# Nanobody substitutions at the interface with an Enterobacteriaceae integrase catalytic region domain protein

Target sequence, possibly one domain of the protein: MIKETVTMSHKELHRLQIIQESINRHITQEQAAARIGISIRQVKRLVQRYRNEGPSGLVSHRRVR

Starting nanobody (VHH) sequence: QVQLQESGGGLVQPGGSLRLSCAASGFTVGDYDMSWVRQAPGEGREWVSYINGESGTTYYARSVKGRFTIARDNVKNTLYLLMDSLKSDDTAVYYCARIEVNPPLGTLDIHWGQGTQVTVSS

The two are predicted to dock like this:
Amino acid sequence: MIKETVTMSHKELHRLQIIQESINRHITQEQAAARIGISIRQVKRLVQRYRNEGPSGLVSHRRVR
Amino acid sequence: QVQLQESGGGLVQPGGSLRLSCAASGFTVGDYDMSWVRQAPGEGREWVSYINGESGTTYYARSVKGRFTIARDNVKNTLYLLMDSLKSDDTAVYYCARIEVNPPLGTLDIHWGQGTQVTVSS
Repeated sequence: MIKETVTMSHKELHRLQIIQESINRHITQEQAAARIGISIRQVKRLVQRYRNEGPSGLVSHRRVR
Repeated sequence: QVQLQESGGGLVQPGGSLRLSCAASGFTVGDYDMSWVRQAPGEGREWVSYINGESGTTYYARSVKGRFTIARDNVKNTLYLLMDSLKSDDTAVYYCARIEVNPPLGTLDIHWGQGTQVTVSS
């Protein structure tokens, strides 16, 4: 069994937490965009990646071997 | 100690069905985000299904949506992938993964099982 650990930047962690709140319907996507400081289009892309891969979809893939 | 043991793979004809199991020990499957990830020879990993630990909400890749179902049984501490209408493109090693976000450490931890081979061929 293999454990893989990826260190998140402060920005990645912040985005992950806000996107999770949007996915859980605690905030709107407009509110998520404002909190992160990105466009609604970018929020929609992050939500789709989260739906596809969970939290791992929001972390840089270049750290994956 | 976290352990994940996949089973239920095998050879199946197109249109067939399989149920993959992932027996977990060292943690409760209902407390964690869990995923099924597949990898065919010479290809990257494809995240085929995901279940959120907090809400139990499920997600599927477009390539498998409507054909695959992720489920968990907290009594048996087991994650399942029910695979219907199998196609040759589904041939891959299927891995169970536990995903943990650790905010104090700033890490994302992924525990992988050993994988189980699914082969769809006539």

The site combines the target's N-terminal strand, I2 to T7, with a largely helical surface that includes target L13, L16 and Y50 to S56. Binder residues 106 to 112, mostly in CDR3, pair with the strand through backbone hydrogen bonds, while earlier CDR3 residues, CDR2 and framework W47 meet the helices.

Numbering is sequential along each chain and follows no antibody scheme. Residues belong to the binder unless marked as the target's. All structures and binding outcomes here are computed, and none is measured.

## CDR1, CDR2 and the paired strand

Design 1 combines D33S and S55T, at positions that only graze target P55 and N24, respectively. Computationally, it binds comparably to the starting sequence, which remains the working design. S33 has no persistent contact, T55 still grazes target N24, and a new hydrogen bond from E54 to that residue brings no evident benefit.

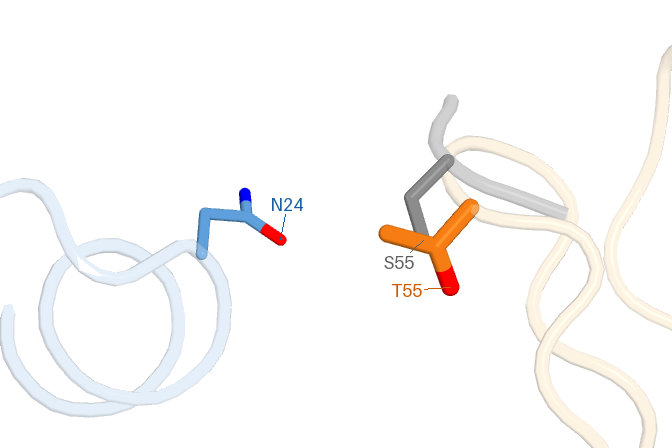
S55T beside target N24, with the old side chain in gray, the new one in orange and the target in blue. The close-ups each come from a single predicted structure, whose polar contacts are dashed; only those that persist from model to model count as bonds in the text.

Design 2 carries D109W, replacing an aspartate that forms a salt bridge with target K3 and a hydrogen bond with target T5. Benchmarked against the working design, it ranks lower for predicted binding. The variant cannot be placed reliably on the target, plausibly because a bulky, neutral indole cannot reproduce the carboxylate's interactions.

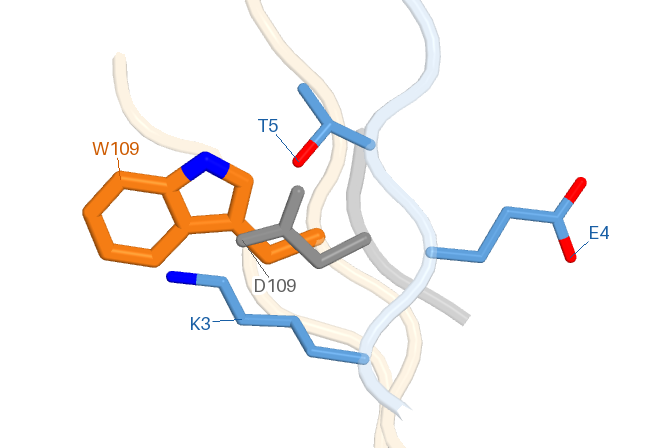
D109W with target K3, E4 and T5.

Design 3 pairs P103F with I110H in CDR3. P103 rests against target L13, and I110 shares a backbone hydrogen bond with target E4. The interface is predicted to become neither stronger nor weaker, and neither substitution is kept. F103 extends to target Q17 and Q20, and H110 adds a hydrogen bond to target S56, so additional contacts need not yield a net gain.

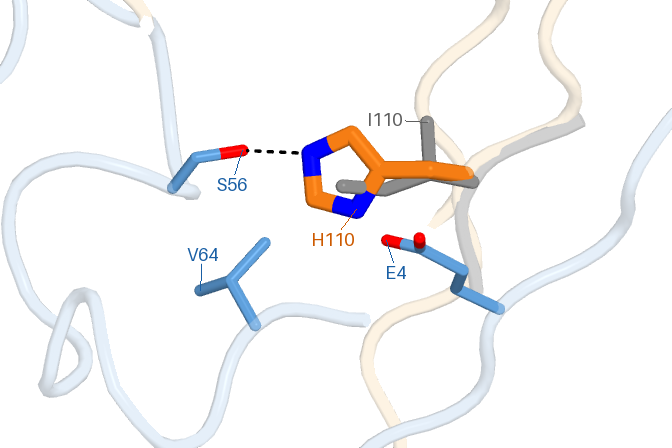
I110H with target E4, S56 and V64.

## The base and flank of CDR3

Design 4 introduces E54K in CDR2 and I99Q in CDR3. E54 has no stable target contact, and I99 only brushes target E53 and P55. The predicted effect on binding is strongly favorable, and this becomes the working design. Q99 hydrogen-bonds to the backbone of target E53 and S56, while K54 remains unengaged. Elsewhere, I110 gains packing against target E4 and binder Y50 loses it against target P55. An amide that satisfies backbone polar groups is a likely explanation, although the charge reversal at 54 may also contribute.

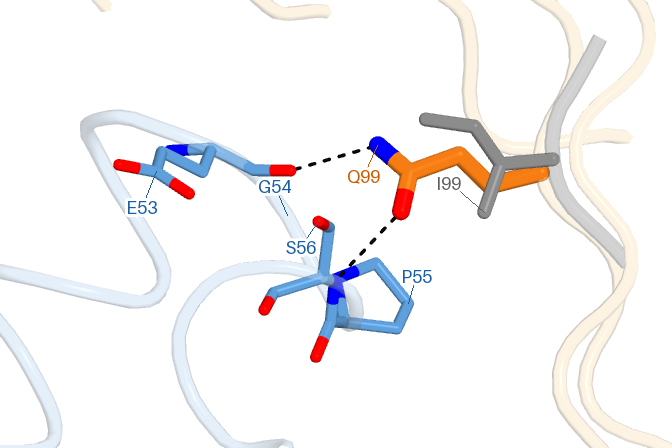
I99Q with target E53, G54, P55 and S56.

Design 5 carries I110F, where isoleucine both lies against target E4 and bonds to its backbone. Computationally, it binds less well than the working design. F110 keeps those contacts and reaches target S56, but D109 loses its packing and salt bridge with target K3. The ring may disturb its neighbor on the strand.

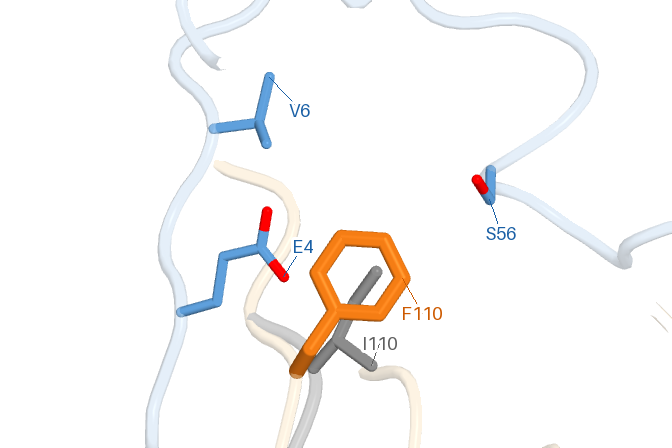
I110F with target E4, V6 and S56.

Design 6 combines D33L, Q99R and G106I. D33 skims target Y50 and P55, Q99 bonds to the backbone of target E53 and S56, and G106 pairs with the backbone of target M8. The variant ranks far below the working design for predicted binding, and no dependable bound arrangement emerges. Loss of the glutamine's hydrogen bonds is a plausible cause, but the three effects cannot be separated.

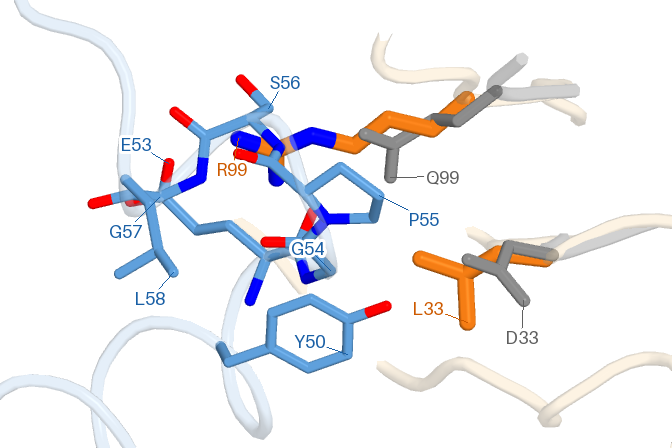
Q99R and D33L, superimposed on the working design's pose, near target Y50 and E53 to L58.

Design 7 carries G106F alone, adding a side chain where glycine offers only its backbone bond to target M8. The interface is predicted to become stronger, and F106 enters the working design. The backbone bond persists, and the ring settles against target H10 and L13. It probably helps by burying helix surface that glycine leaves uncovered.

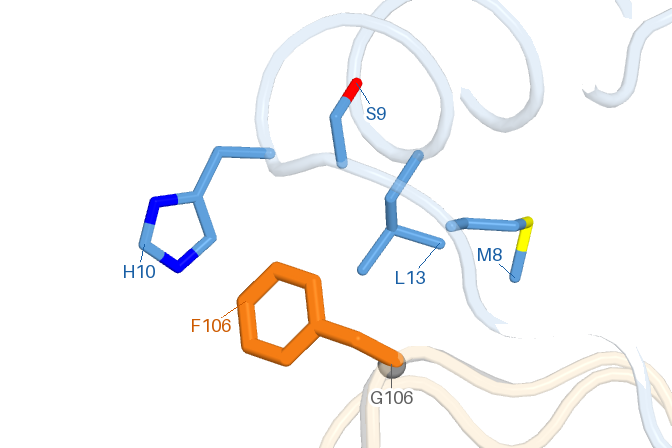
G106F with target M8, S9, H10 and L13.

## The loops facing the helices

Design 8 alters CDR2 with Y50H, N52Q and Y59L. Binder Y50 contacts target G54, N52 lightly touches target N24, and Y59 lies against target R51. The computed effect on binding is unfavorable. H50 and L59 retain their partners, Q52 and L59 both reach target Y50, and Q52 hydrogen-bonds to it. These contacts do not explain the decline, though the smaller replacements may cover the surface less well than the tyrosines.

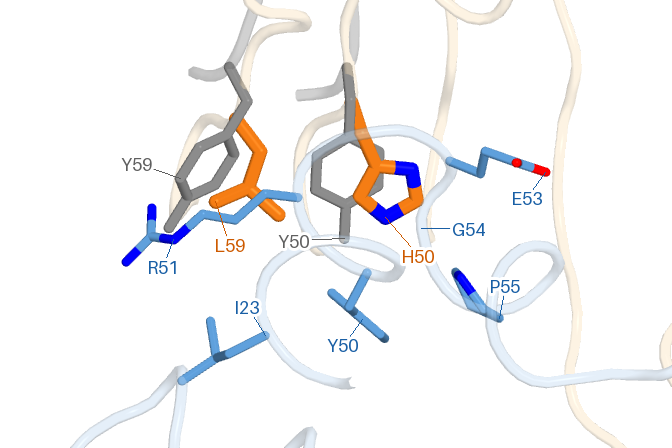
Y50H and Y59L with target residues including Y50, R51 and G54.

Design 9 couples the reversion F106G with I110L. F106 covers target H10 and L13, and I110 pairs with the backbone of target E4. Computationally, the variant binds unfavorably compared with the working design. Both backbone bonds survive and L110 packs against target E4, but the ring's contacts disappear and P103 loses target L13. This agrees with design 7, although I110L may share responsibility.

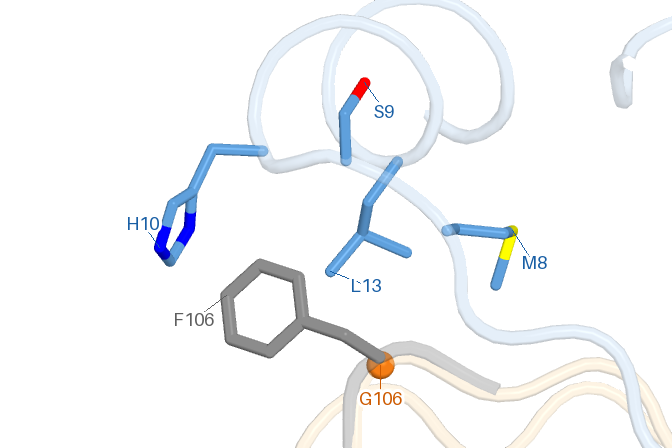
F106G with target M8, S9, H10 and L13.

Design 10 carries P104E, at a CDR3 position without lasting target contact. It ranks about equally for predicted binding, and the working design keeps proline. The glutamate also finds no partner, suggesting that this side chain lies outside the interface.

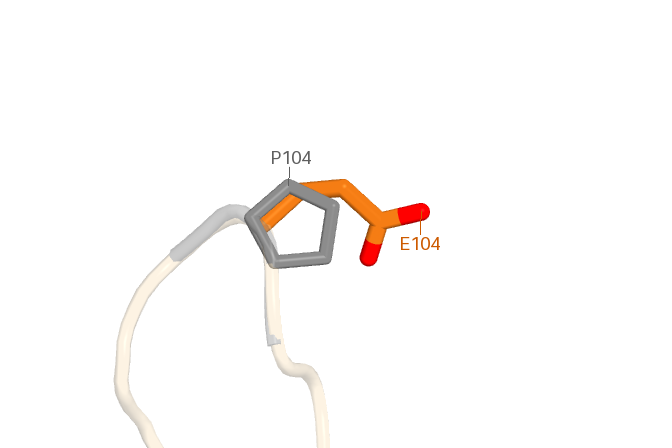
P104E, with no target residue near enough to be drawn.

Design 11 combines P103L and F106Y. Both original residues contact target L13, and F106 also meets target H10. The interface is predicted to become weaker. These contacts persist and Y106 adds a hydrogen bond to target H10, leaving no obvious cause. Losing proline's rigidity or partly desolvating the new hydroxyl could each carry a cost.

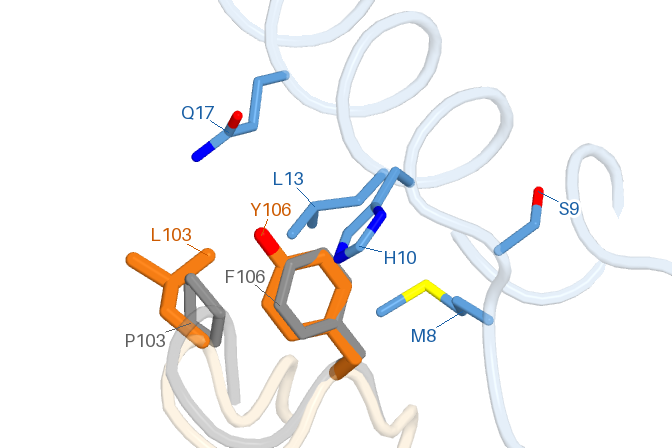
F106Y and P103L with target M8, S9, H10, L13 and Q17.

## The central CDR3 strand and the CDR2 rim

Design 12 introduces Y59W and L108M. Y59 leans on target R51, while L108 bonds to the backbone of target V6 and nestles against target P55 and S56. The predicted effect on binding is strongly unfavorable. Both replacements keep these contacts, and M108 adds packing against target V6, but framework W47 trades target S56 for target N52. That shift suggests an altered fit, which either substitution could cause.

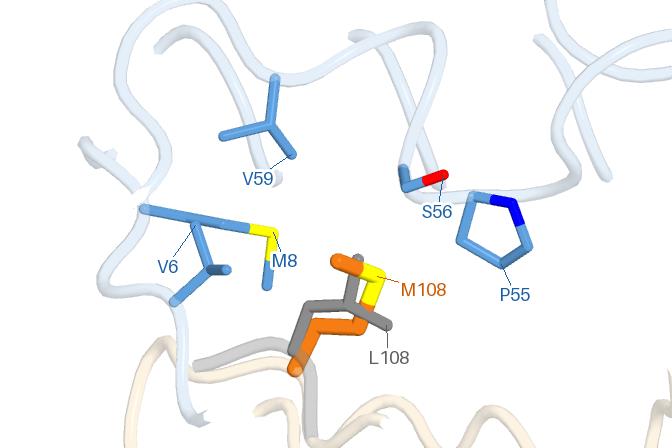
L108M with target V6, M8, P55, S56 and V59.

Design 13 carries G53D, S55T and T57S, at CDR2 positions that make no consistent contact with the target. Computationally, it binds better than the working design, and all three substitutions are carried forward. D53 and S57 remain unengaged, and T55 only grazes target I23 and N24. However, binder Y50 now meets target R51, and K54 rests against target N24. The benefit may be indirect, through the shape of the loop, and cannot be assigned to one substitution.

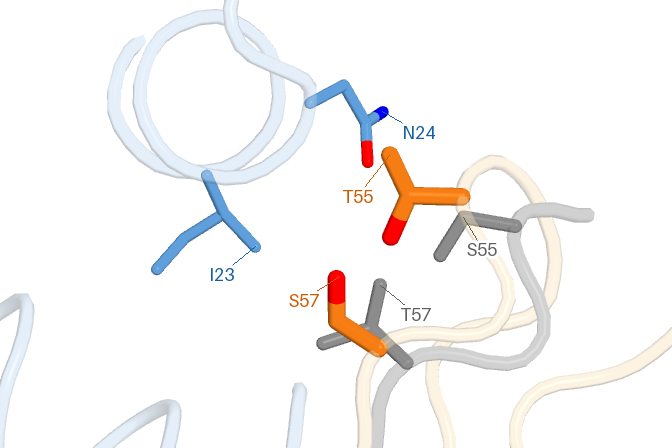
S55T and T57S with target I23 and N24.

Design 14 carries I110R, replacing the isoleucine that packs against target E4 and pairs with its backbone. Benchmarked against the working design, it ranks far lower for predicted binding. R110 keeps the backbone bond and forms a salt bridge with target E4, but no longer packs against it. The ion pair probably fails to repay the lost packing and the cost of desolvating the charges.

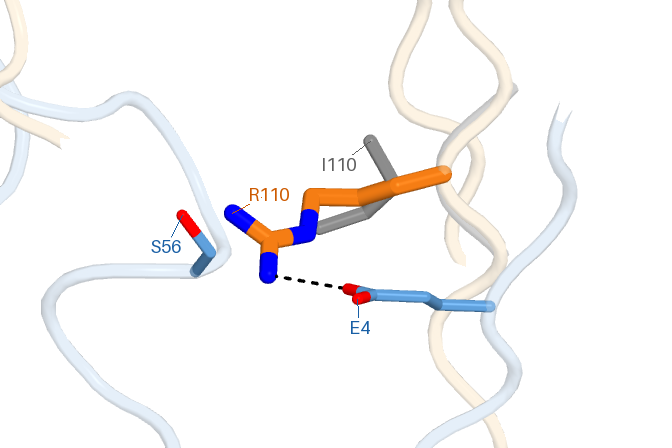
I110R with target E4 and S56.

Design 15 carries L108S, at the leucine that links the backbone of target V6 to target P55 and S56. The interface is predicted to become much weaker, and the complex cannot be modelled with confidence. A small, polar serine probably leaves a gap in the nonpolar packing between the target's strand and helical surface.

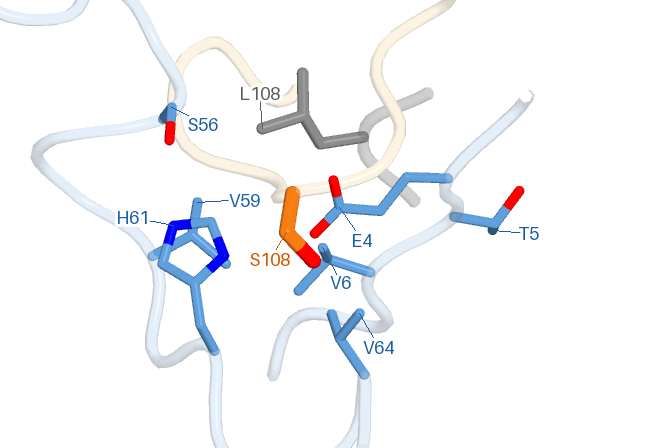
L108S, superimposed on the working design's pose, near target residues including V6, S56 and V59.

Design 16 combines Y50V, V101L and L108V. Binder Y50 contacts target Y50, R51 and G54; V101 contacts target L16 and P55; and L108 contacts target P55 and S56. The computed effect on binding is strongly unfavorable. V50 disengages, L101 moves to target L13 and Q17, and V108 exchanges target S56 for target M8. W47 also loses target S56. Resizing these side chains together seems to spoil the fit, with no single cause isolated.

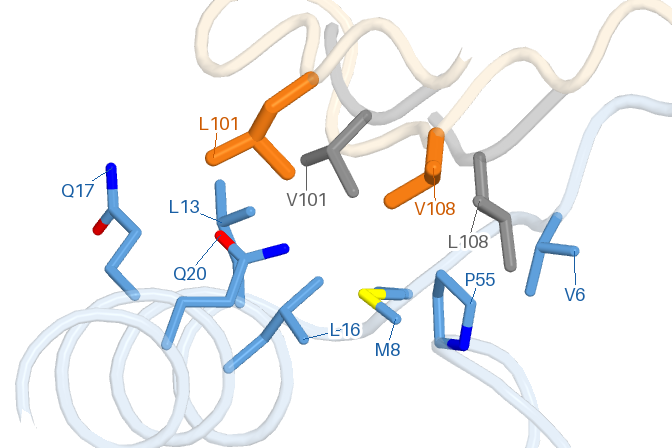
L108V and V101L with target residues including V6, M8, L13, Q17 and P55.

## The interface as a whole

Design 13 is the best overall and is predicted to bind far better than the starting nanobody, with a confidently modelled interface. It carries G53D, E54K, S55T, T57S, I99Q and G106F.

Final sequence: QVQLQESGGGLVQPGGSLRLSCAASGFTVGDYDMSWVRQAPGEGREWVSYINDKTGSTYYARSVKGRFTIARDNVKNTLYLLMDSLKSDDTAVYYCARQEVNPPLFTLDIHWGQGTQVTVSS

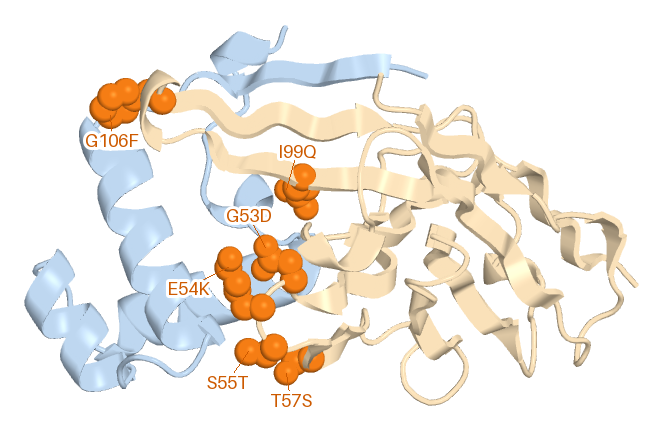
The final complex, with the target in pale blue, the binder in pale orange and the substituted side chains as orange spheres.

The predictions favor a binder that pairs backbone to backbone with the target from I2 to M8, through F106, L108, I110 and W112. Along this stretch they favor a phenyl ring at 106 over target H10 and L13, leucine at 108 against target P55 and S56, aspartate at 109 for target K3 and T5, and isoleucine at 110 beside target E4.

On the helical surface, the evidence comes from combined substitutions and is less direct. It favors glutamine at 99 to bond with the backbone of target E53 and S56, a compact valine at 101, and tyrosines at 50 and 59 near target R51. Position 104 tolerates glutamate, and CDR2 positions 53 to 57 may matter despite making little contact.

The predictions argue against serine at 108, tryptophan at 109, and phenylalanine or arginine at 110, and more tentatively against methionine or valine at 108 and arginine at 99. They also caution against trading established packing for an extra hydrogen bond or salt bridge.